# Designing a minibinder against a SUF system NifU family protein

An arginine stands out at this binding site, offering a positive charge near cysteine-bearing loops and a partly hydrophobic helix. It belongs to the target, a SUF system NifU family Fe-S cluster assembly protein from Candidatus Saccharibacteria.

Target sequence: MYDEVLIEHNLHPAYKGEIEGVEPIKLVNASCGDELKIYLRVEGGRILDGRFLGNGCAIALASADLFIASIRGRKLEEVAEMAIEFKKMILGQEAKMEELGVAKAMNCVSRMPARVKCAELAWKSVESLGGAES

Starting binder, 78 residues: NKISKKELLKLLKETMKKVKELFKKVQAGENDEAARLRMYGDQLEEYIGFAQALFPDDKEIDAILKEAERLLKIAKAQ

Structure prediction before any mutation:
């Protein structure tokens, strides 16, 4: 059963849009045709603002909005850890749910294996933030 | 703001209409529409789930879901 928080973020997204002057991270799920643009403003290693645009299934778009909602104000290293825990959660593995904030609303995807790639798409943008060796 | 029953019913009916239209095109040999049919089928499946979560035991919703489920089966067969 879908979480009401997930439904709200799909139907009334809080972070739909773009950020002027920010180049988006472009993400595509070729198997189902989901497309996302993730706009992140990062200063001093911290996420200050985020927006997204996209076309895709309800799960992908809800996940994008919840992703932005959950990472705002967090340090990049924390976001990297959240991405790991998010992946565990949607695969039905034991995850530190308290670290995910509102993104835990996507937990129902653990019972929907066909939707895993939809739910993770936005979170793959974290890979583009990882220049971690410096 | 939470979604209203009226808003969800509108989304359900619009998606169901689109699935019907695309199925007719695929039956008529427009094979490039099969991917679009599957895409709207995925959307229909999600909206069915939203309706069940938000409005359980609602007679009007339940009646519409019977036809929505039939259309979903058609879309998934593509």
């Amino acid at each position: 059963m879908y979480d009401e928080v997930l439904i709200e973020h799909n139907l009334h997204p809080a972070y739909k849009g773009e950020i002027e002057g920010v180049e988006p991270i472009k993400l595509v799920n070729a198997s189902c045709g989901d497309e996302l643009k993730i706009y992140l403003r990062v200063e001093g290693g911290r996420i200050l603002d985020g927006r997204f645009l996209g076309n895709g299934c309800a799960i992908a778009l809800a996940s994008a909005d919840l992703f932005i909602a959950s990472i705002r104000g967090r340090k990049l290293e924390e976001v990297a850890e959240m991405a790991i825990e998010f992946k565990k959660m949607i695969l039905g593995q034991e995850a530190k749910m308290e670290e995910l904030g509102v993104a835990k609303a996507m937990n129902c995807v653990s019972r929907m294996p066909a939707r895993v790639k939809c739910a993770e798409l936005a979170w793959k943008s974290v890979e583009s933030l990882g220049g971690a060796e410096s | 703001n939470k979604i209203s029953k009226k808003e969800l019913l509108k989304l359900l009916k619009e998606t169901m209409k689109k699935v019907k239209e695309l199925f007719k095109k695929v039956q008529a040999g427009e094979n490039d529409e099969a991917a679009r049919l599957r895409m709207y089928g995925d959307q229909l499946e999600e909206y069915i789930g939203f309706a069940q979560a938000l409005f359980p035991d609602d007679k009007e919703i339940d009646a519409i879901l019977k036809e929505a489920e039939r259309l979903l089966k058609i879309a998934k067969a593509q």

All structures and binding outcomes here come from computation, with nothing measured. Each trial mutates the incumbent, the best binder so far, and its mutations carry forward only if the variant takes that place.

## Trial 1

Q: Glu46, in binder helix 2, packs against target Cys57, Ala58, Ile59 and Arg115, hydrogen-bonds to the Ala58 and Ile59 backbone, and forms a salt bridge with Arg115. What does mutating glutamate 46 to aspartate do?

A: Predicted binding is much stronger, making this the incumbent. Asp46 keeps the backbone bonds and salt bridge and adds a hydrogen bond to target Tyr2. The shorter side chain probably seats its carboxylate better.

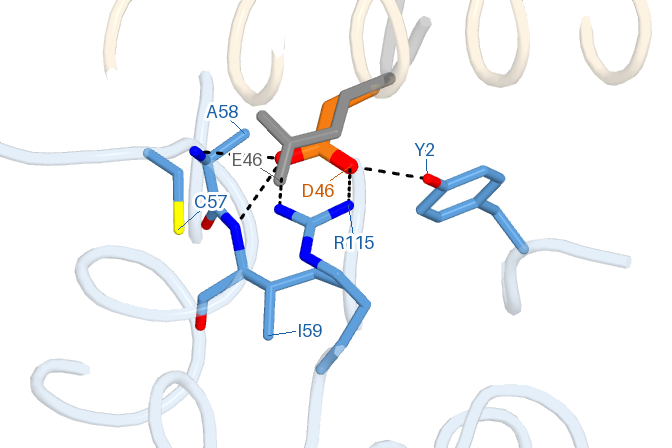
Glutamate 46 to aspartate, with the old side chain gray, the new one orange, and target Tyr2, Ala58, Ile59 and Arg115 blue. Only one of the repeated predictions is pictured each time, with dashes for its possible hydrogen bonds; some don't hold up in repeat predictions, and the text doesn't count them.

## Trial 2

Q: Binder Asn1, in the opening loop, grazes target Glu8, while Phe50 in helix 2 nestles among target Tyr2, Leu6, Ile7, Asn10 and Ala58. What follows from asparagine 1 to threonine plus phenylalanine 50 to methionine?

A: The modelled interaction gets much weaker, and no reliable complex emerges. Methionine may fill the ring's space poorly, though neither mutation is tested alone.

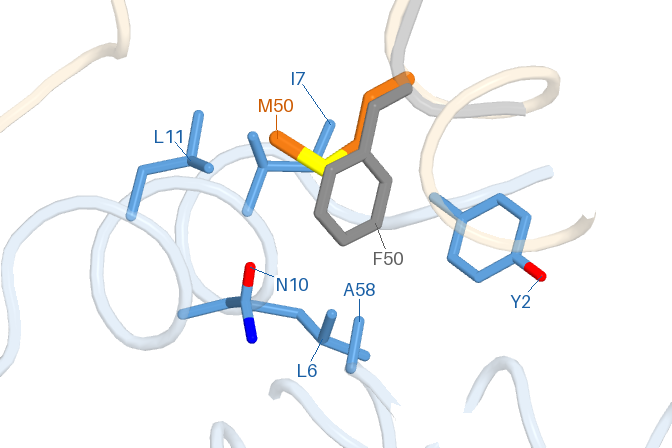
Phenylalanine 50 to methionine, overlaid on the earlier pose, near target Tyr2, Leu6 and Ile7.

## Trial 3

Q: Binder Glu45 and Asp46 both pair with target Arg115, and Asp46 also bonds to target Tyr2, Ala58 and Ile59. How does glutamate 45 to lysine with aspartate 46 to tyrosine fare?

A: Predicted binding is far weaker, with the binder's placement uncertain. Both salt-bridging acids are gone; lysine may repel the arginine, and tyrosine may crowd the target backbone.

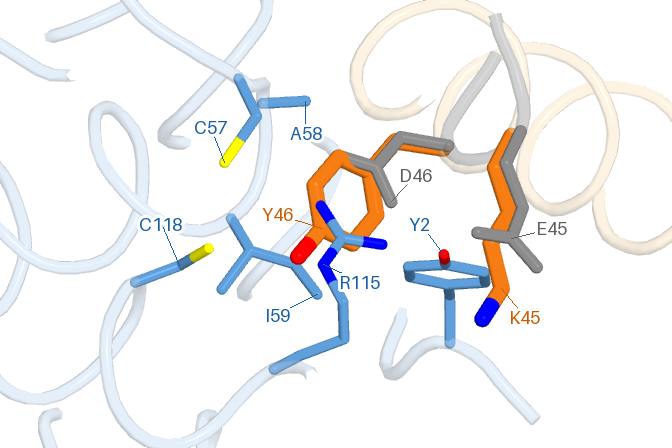
Aspartate 46 to tyrosine and glutamate 45 to lysine, overlaid on the earlier pose, near target Ala58 and Arg115.

## Trial 4

Q: Binder Asn1 brushes target Glu8, and Tyr47 in helix 2 lightly meets target Asn10, Leu11 and Ala58. What about asparagine 1 to tyrosine with tyrosine 47 to lysine?

A: The modelled interaction becomes far weaker and has no dependable geometry. Such light contacts do not readily explain so large a loss.

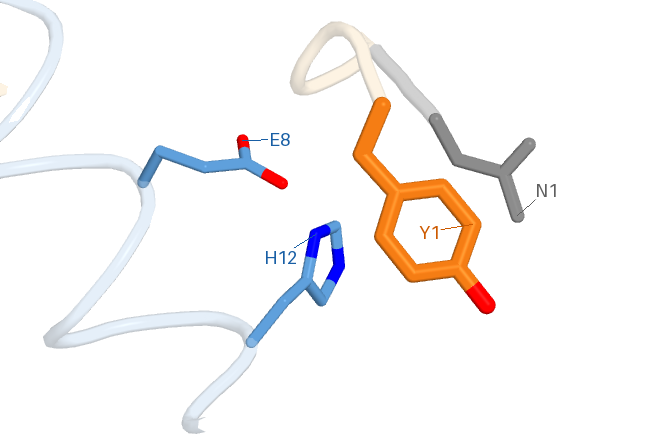
Asparagine 1 to tyrosine, beside target Glu8 and His12.

## Trial 5

Q: Binder Asp46 bonds to target Tyr2, Ala58, Ile59 and Arg115, while Gly49, a turn along, just reaches Tyr2. What comes of aspartate 46 to tyrosine plus glycine 49 to methionine?

A: Predicted binding is much weaker, and the binder finds no convincing position. Losing the carboxylate is a likely cause, though bulk at either position could contribute.

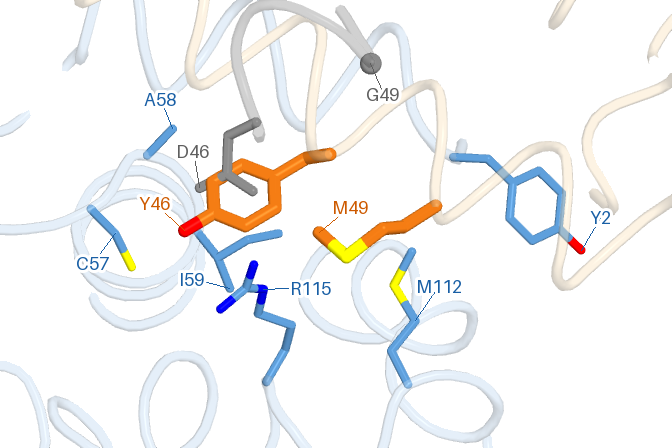
Aspartate 46 to tyrosine and glycine 49 to methionine, near target Tyr2, Ile59 and Arg115.

## Trial 6

Q: Binder Asn1 skims target Glu8, and Leu11 in binder helix 1 skims the target's own Leu11. What happens with asparagine 1 to lysine and leucine 11 to alanine?

A: The modelled interaction gets stronger, and both mutations carry forward. Both contacts stay light, but binder Glu7 gains packing with target His12, and binder Asp42 and Tyr47 gain hydrogen bonds to target Arg115 and Asn10, respectively. Binder Ile3 loses target Leu11, and binder Asp46 loses target Tyr2. The binder may settle differently, with neither mutation clearly responsible.

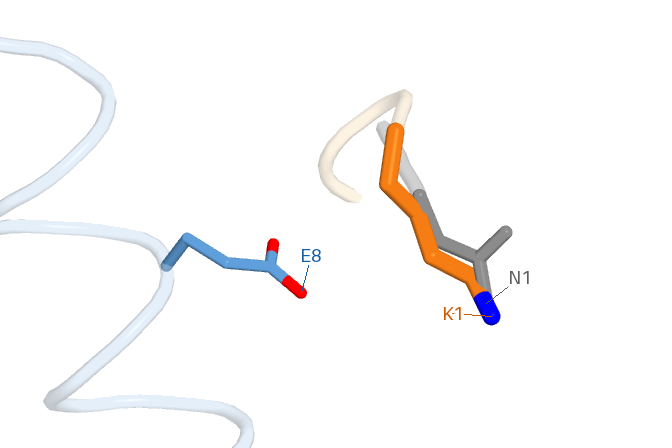
Asparagine 1 to lysine near target Glu8, with the old binder overlaid on the new pose.

## Trial 7

Q: In binder helix 2, Gly49 grazes target Tyr2 and Leu54 rests on target Glu4 and Ile7. How does glycine 49 to tyrosine with leucine 54 to methionine compare?

A: Predicted binding is weaker. Met54 keeps the same partners and Tyr49 makes no lasting contact, so the contacts leave the loss unexplained.

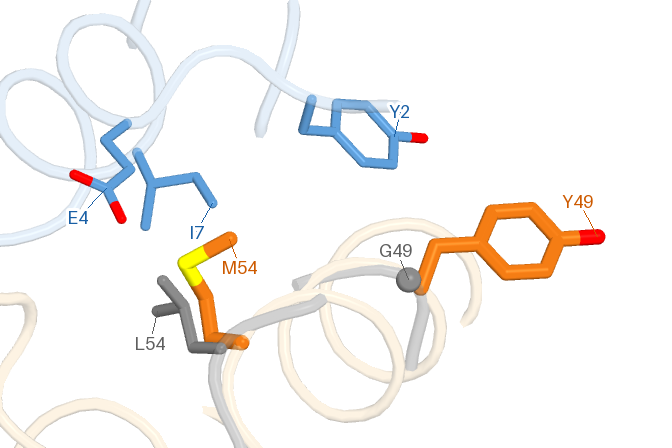
Leucine 54 to methionine and glycine 49 to tyrosine, near target Tyr2, Glu4 and Ile7.

## Trial 8

Q: Earlier in binder helix 2, Arg38 brushes target Ser31 and Gln43 hydrogen-bonds to the backbone of target Gly56. What do arginine 38 to lysine and glutamine 43 to leucine do?

A: They make the modelled interaction much weaker. Lys38 grazes target Cys32, Leu43 lies against target Cys57 and Ala58, and binder Tyr47 loses packing with target Asn10 and Ala58. Leucine's inability to make glutamine's hydrogen bond may contribute.

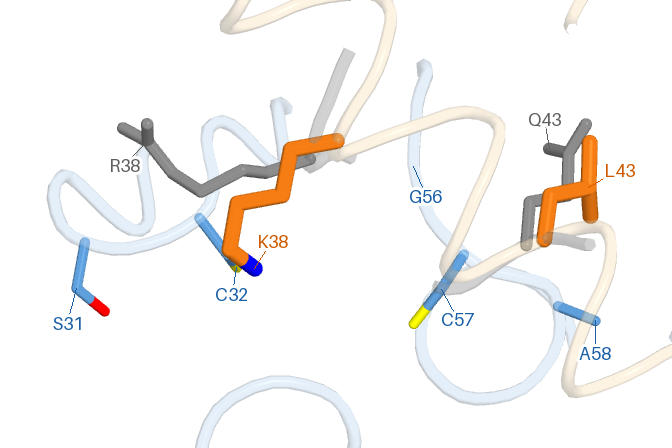
Glutamine 43 to leucine and arginine 38 to lysine, near target Ser31, Gly56 and Cys57.

## Trial 9

Q: Glu7 in binder helix 1 hydrogen-bonds to target His12, and binder Leu54 covers target Glu4 and Ile7. What results from glutamate 7 to isoleucine plus leucine 54 to arginine?

A: Predicted binding comes out weaker. Binder Ile7 touches target Leu11 and His12 without the hydrogen bond, while Arg54 forms a salt bridge with target Glu4 but leaves target Ile7. The new contacts apparently fail to repay those lost.

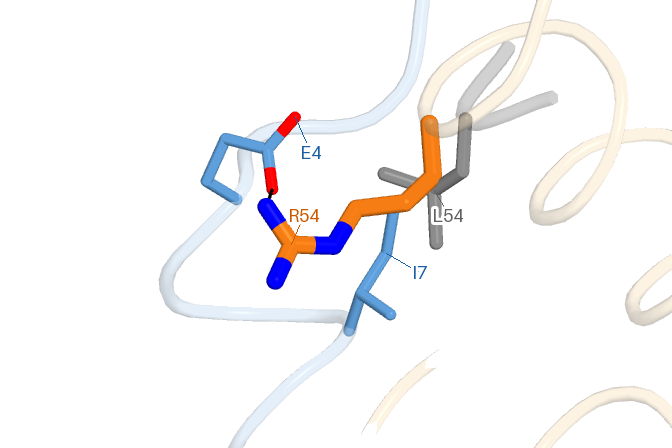
Leucine 54 to arginine, beside target Glu4 and Ile7.

## Trial 10

Q: Asp42 in binder helix 2 meets target Arg115 through packing, a salt bridge and a backbone hydrogen bond. What is the effect of aspartate 42 to glycine?

A: The modelled interaction gets weaker. Only the backbone bond survives, suggesting that side-chain contact helps here; glycine may also loosen the helix.

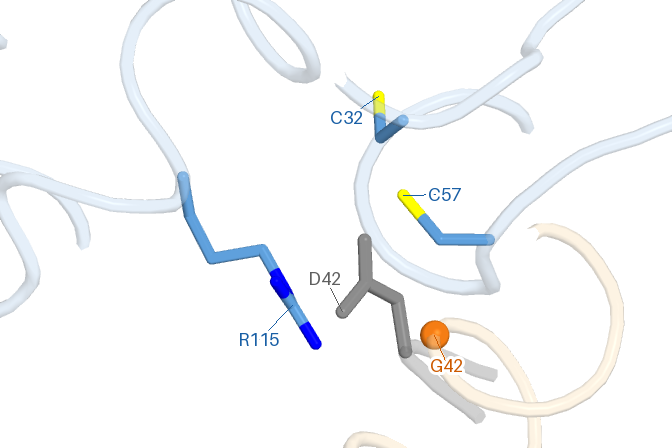
Aspartate 42 to glycine, near target Cys32, Cys57 and Arg115.

## Trial 11

Q: Met39 in binder helix 2 lies across target Gly33 and Gly56. How does methionine 39 to glutamate fare?

A: Predicted binding is much weaker. Glu39 bonds to the backbone of target Gly56, but binder Gln43 loses its own bond there. The new carboxylate also sits near target Asp34, making charge repulsion a likely cause.

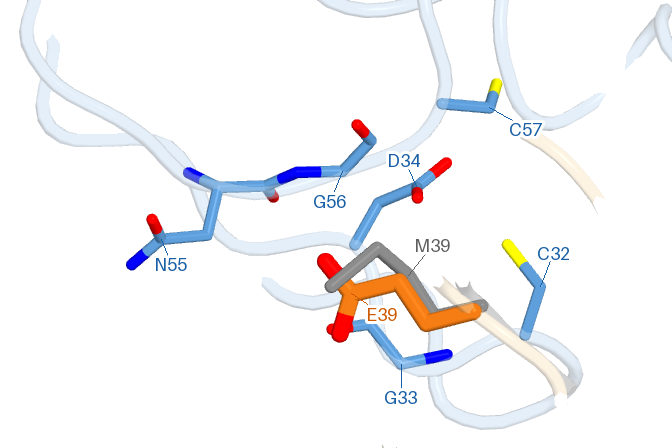
Methionine 39 to glutamate, near target Gly33, Asp34 and Gly56.

## Trial 12

Q: Binder Gln43 bonds to target Gly56, and binder Phe50 occupies the patch around target Leu6 and Ile7. What follows from glutamine 43 to asparagine with phenylalanine 50 to glutamate?

A: The modelled interaction gets far weaker, leaving no trustworthy arrangement. Burying a charge is probably costly, and the shorter amide may also fall short of Gly56.

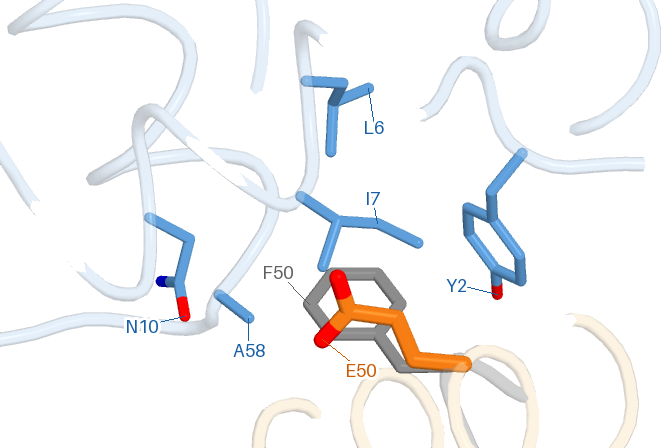
Phenylalanine 50 to glutamate, overlaid on the earlier pose, near target Tyr2, Leu6 and Ile7.

## Trial 13

Q: Binder Gly49 skims target Tyr2, part of the patch that binder Phe50 covers. What about glycine 49 to alanine plus phenylalanine 50 to histidine?

A: Predicted binding is far weaker, and the docking is uncertain. Histidine's ring may be too small and polar, although alanine's share is unknown.

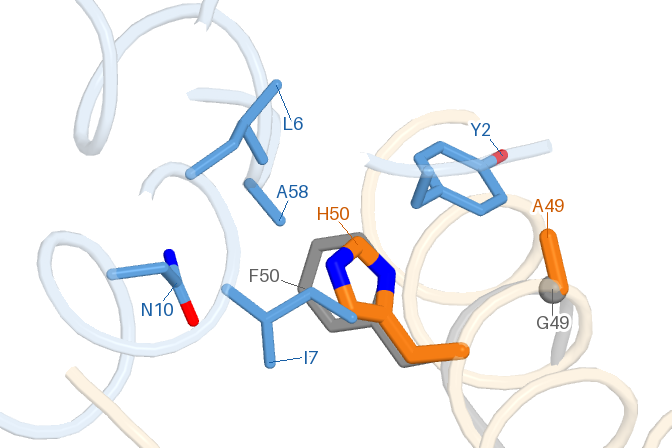
Phenylalanine 50 to histidine and glycine 49 to alanine, overlaid on the earlier pose, near target Tyr2, Leu6 and Ile7.

## Trial 14

Q: Binder Asp42 pairs with target Arg115, while binder Tyr47 hydrogen-bonds to target Asn10 and touches target Leu11 and Ala58. What happens with aspartate 42 to methionine and tyrosine 47 to glutamine?

A: The result is a weaker modelled interaction. Met42 packs against target Cys32, Cys57 and Arg115 without a salt bridge, Gln47 has no stable partner, and binder Gln43 loses its bond to target Gly56. These losses seem to outweigh the added packing.

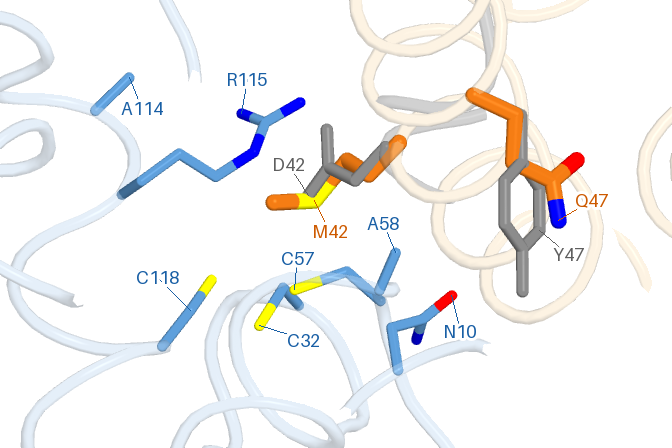
Aspartate 42 to methionine and tyrosine 47 to glutamine, near target Asn10, Cys57 and Arg115.

## Trial 15

Q: Binder Arg38 just reaches target Ser31, and binder Gln43 bonds to target Gly56. What comes of arginine 38 to serine with glutamine 43 to serine?

A: Predicted binding becomes much weaker. Ser38 has no consistent contact, and Ser43 bonds to the backbone of target Ala58 instead. Binder Asp46 gains contacts with target Tyr2 and Ile59, yet the serines may be too short to hold the target's loops.

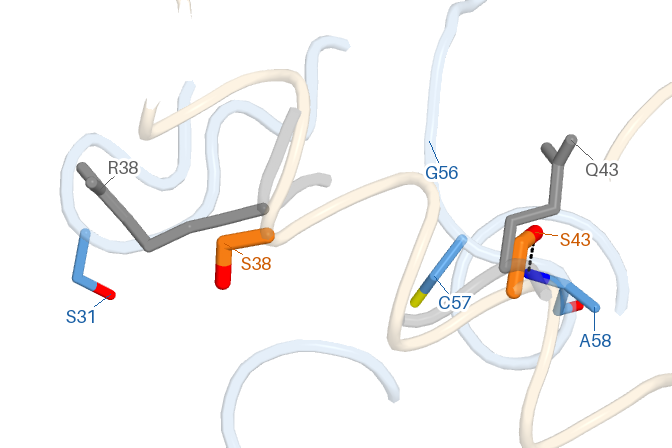
Glutamine 43 to serine and arginine 38 to serine, near target Ser31, Gly56 and Ala58.

## Trial 16

Q: Binder Phe50 sits among target Tyr2, Leu6, Ile7, Asn10 and Ala58. What does phenylalanine 50 to lysine do?

A: The modelled interaction gets much weaker, with no reliable placement. This single mutation isolates position 50, and suggests that the patch needs a large hydrophobic ring.

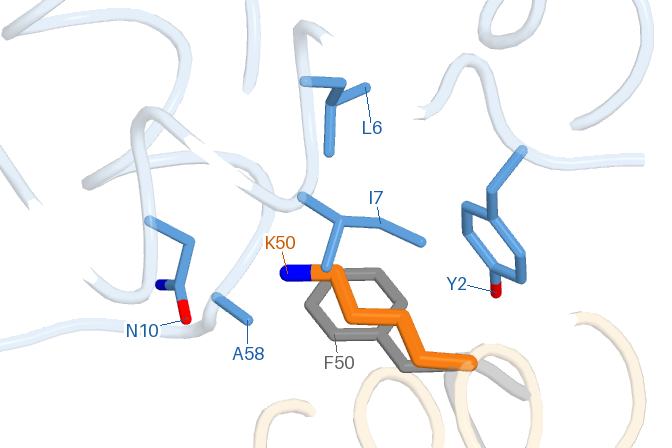
Phenylalanine 50 to lysine, overlaid on the earlier pose, near target Tyr2, Leu6 and Ile7.

## Trial 17

Q: Ile3 in the binder's opening loop rests on target Ile7 and Glu8, and binder Asp42 forms a salt bridge with target Arg115. How does isoleucine 3 to valine with aspartate 42 to asparagine compare?

A: Predicted binding is stronger, and this variant becomes the incumbent. Val3 adds target Leu11, while Asn42 packs against target Cys57 and Arg115. Binder Arg38 and Met39 gain hydrogen bonds to the backbone of target Ser31 and Cys32, respectively, though binder Tyr47 loses some packing. Closer engagement of that target loop may offset the lost salt bridge, but the credit cannot be divided between the mutations.

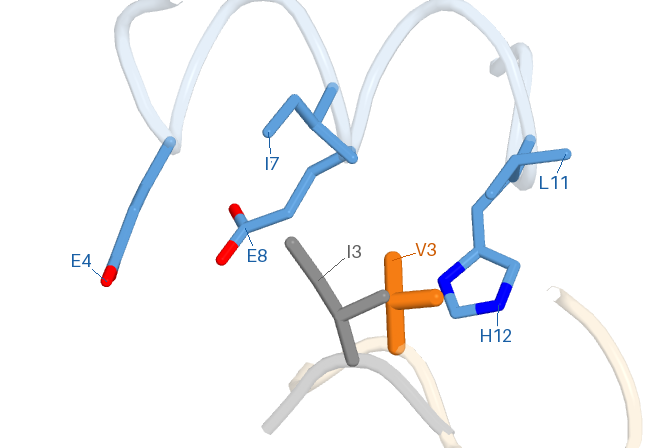
Isoleucine 3 to valine, near target Ile7, Glu8 and Leu11.

## Trial 18

Q: Binder Asn42 touches target Cys57 and Arg115, and binder Phe50 covers the patch around target Leu6. What results from asparagine 42 to leucine plus phenylalanine 50 to glutamate?

A: Predicted binding is far weaker, and the complex is poorly defined. As with lysine, charge at position 50 is the likely problem, though Leu42 may contribute.

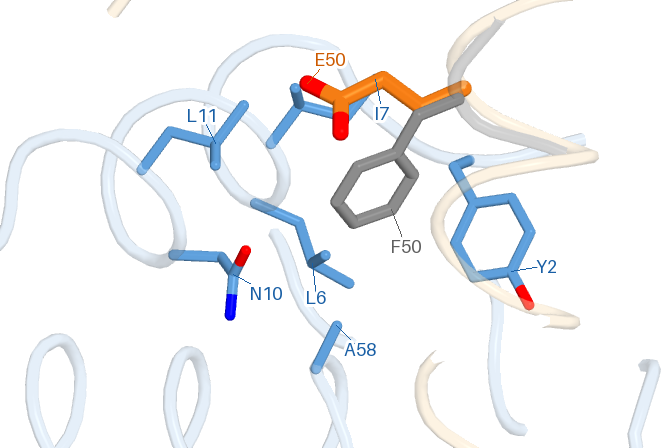
Phenylalanine 50 to glutamate, overlaid on the earlier pose, near target Leu6, Ile7 and Ala58.

## Trial 19

Q: Binder Lys1 now lies against target His12, and binder Val3 against target Ile7, Glu8 and Leu11. What do lysine 1 to asparagine and valine 3 to isoleucine do?

A: The modelled interaction gets weaker. Ile3 keeps valine's partners, while Asn1 holds no steady contact. Losing the His12 contact is a plausible cause, though the mutations are not separated.

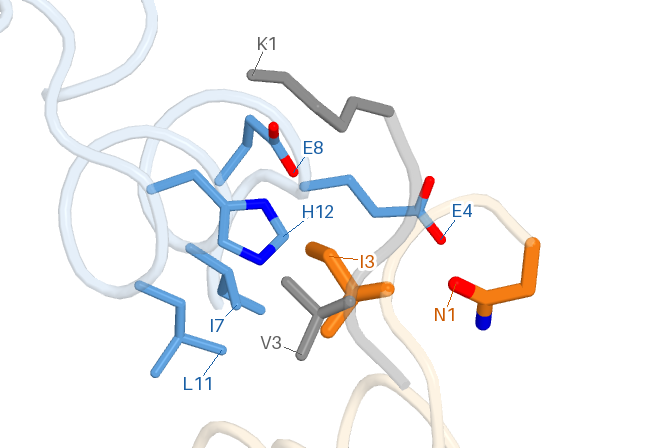
Valine 3 to isoleucine and lysine 1 to asparagine, near target Ile7, Leu11 and His12.

## What the target wants

The best design comes from trial 17, with much stronger predicted binding than the start. It carries asparagine 1 to lysine, isoleucine 3 to valine, leucine 11 to alanine, aspartate 42 to asparagine and glutamate 46 to aspartate.

Final sequence: KKVSKKELLKALKETMKKVKELFKKVQAGENDEAARLRMYGNQLEDYIGFAQALFPDDKEIDAILKEAERLLKIAKAQ

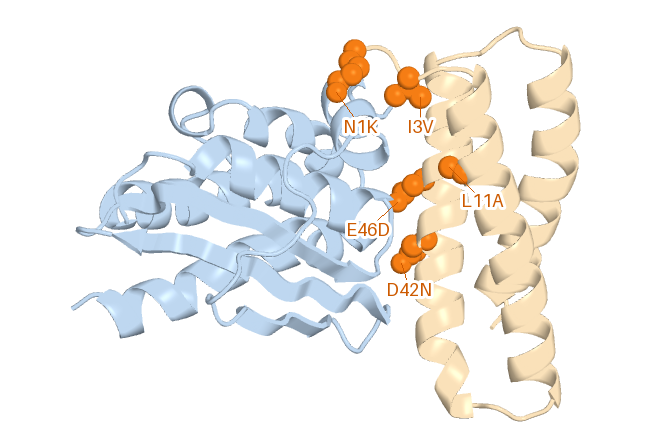
The final complex, with the target pale blue, the binder pale orange and side chains that differ from the start as orange spheres.

The predictions favor two anchors on binder helix 2. One is a short acid at position 46, engaging target Arg115, Tyr2 and the backbone of Ala58 and Ile59. The other is phenylalanine at 50, on the patch around target Leu6 and Ile7.

Around these, they favor uncharged methionine at binder position 39, glutamine at 43 reaching target Gly56, and a side chain at 42 that contacts target Arg115 but need not be charged. Support for binder Lys1, Val3, Glu7, Arg38, Glu45, Tyr47 and Leu54 is less direct, coming from paired mutations.

The modelled results argue against an acid at binder position 39 near target Asp34, glycine at 42, and charged or polar replacements at 50, and probably also against bulk at 46 or a shorter side chain at 43.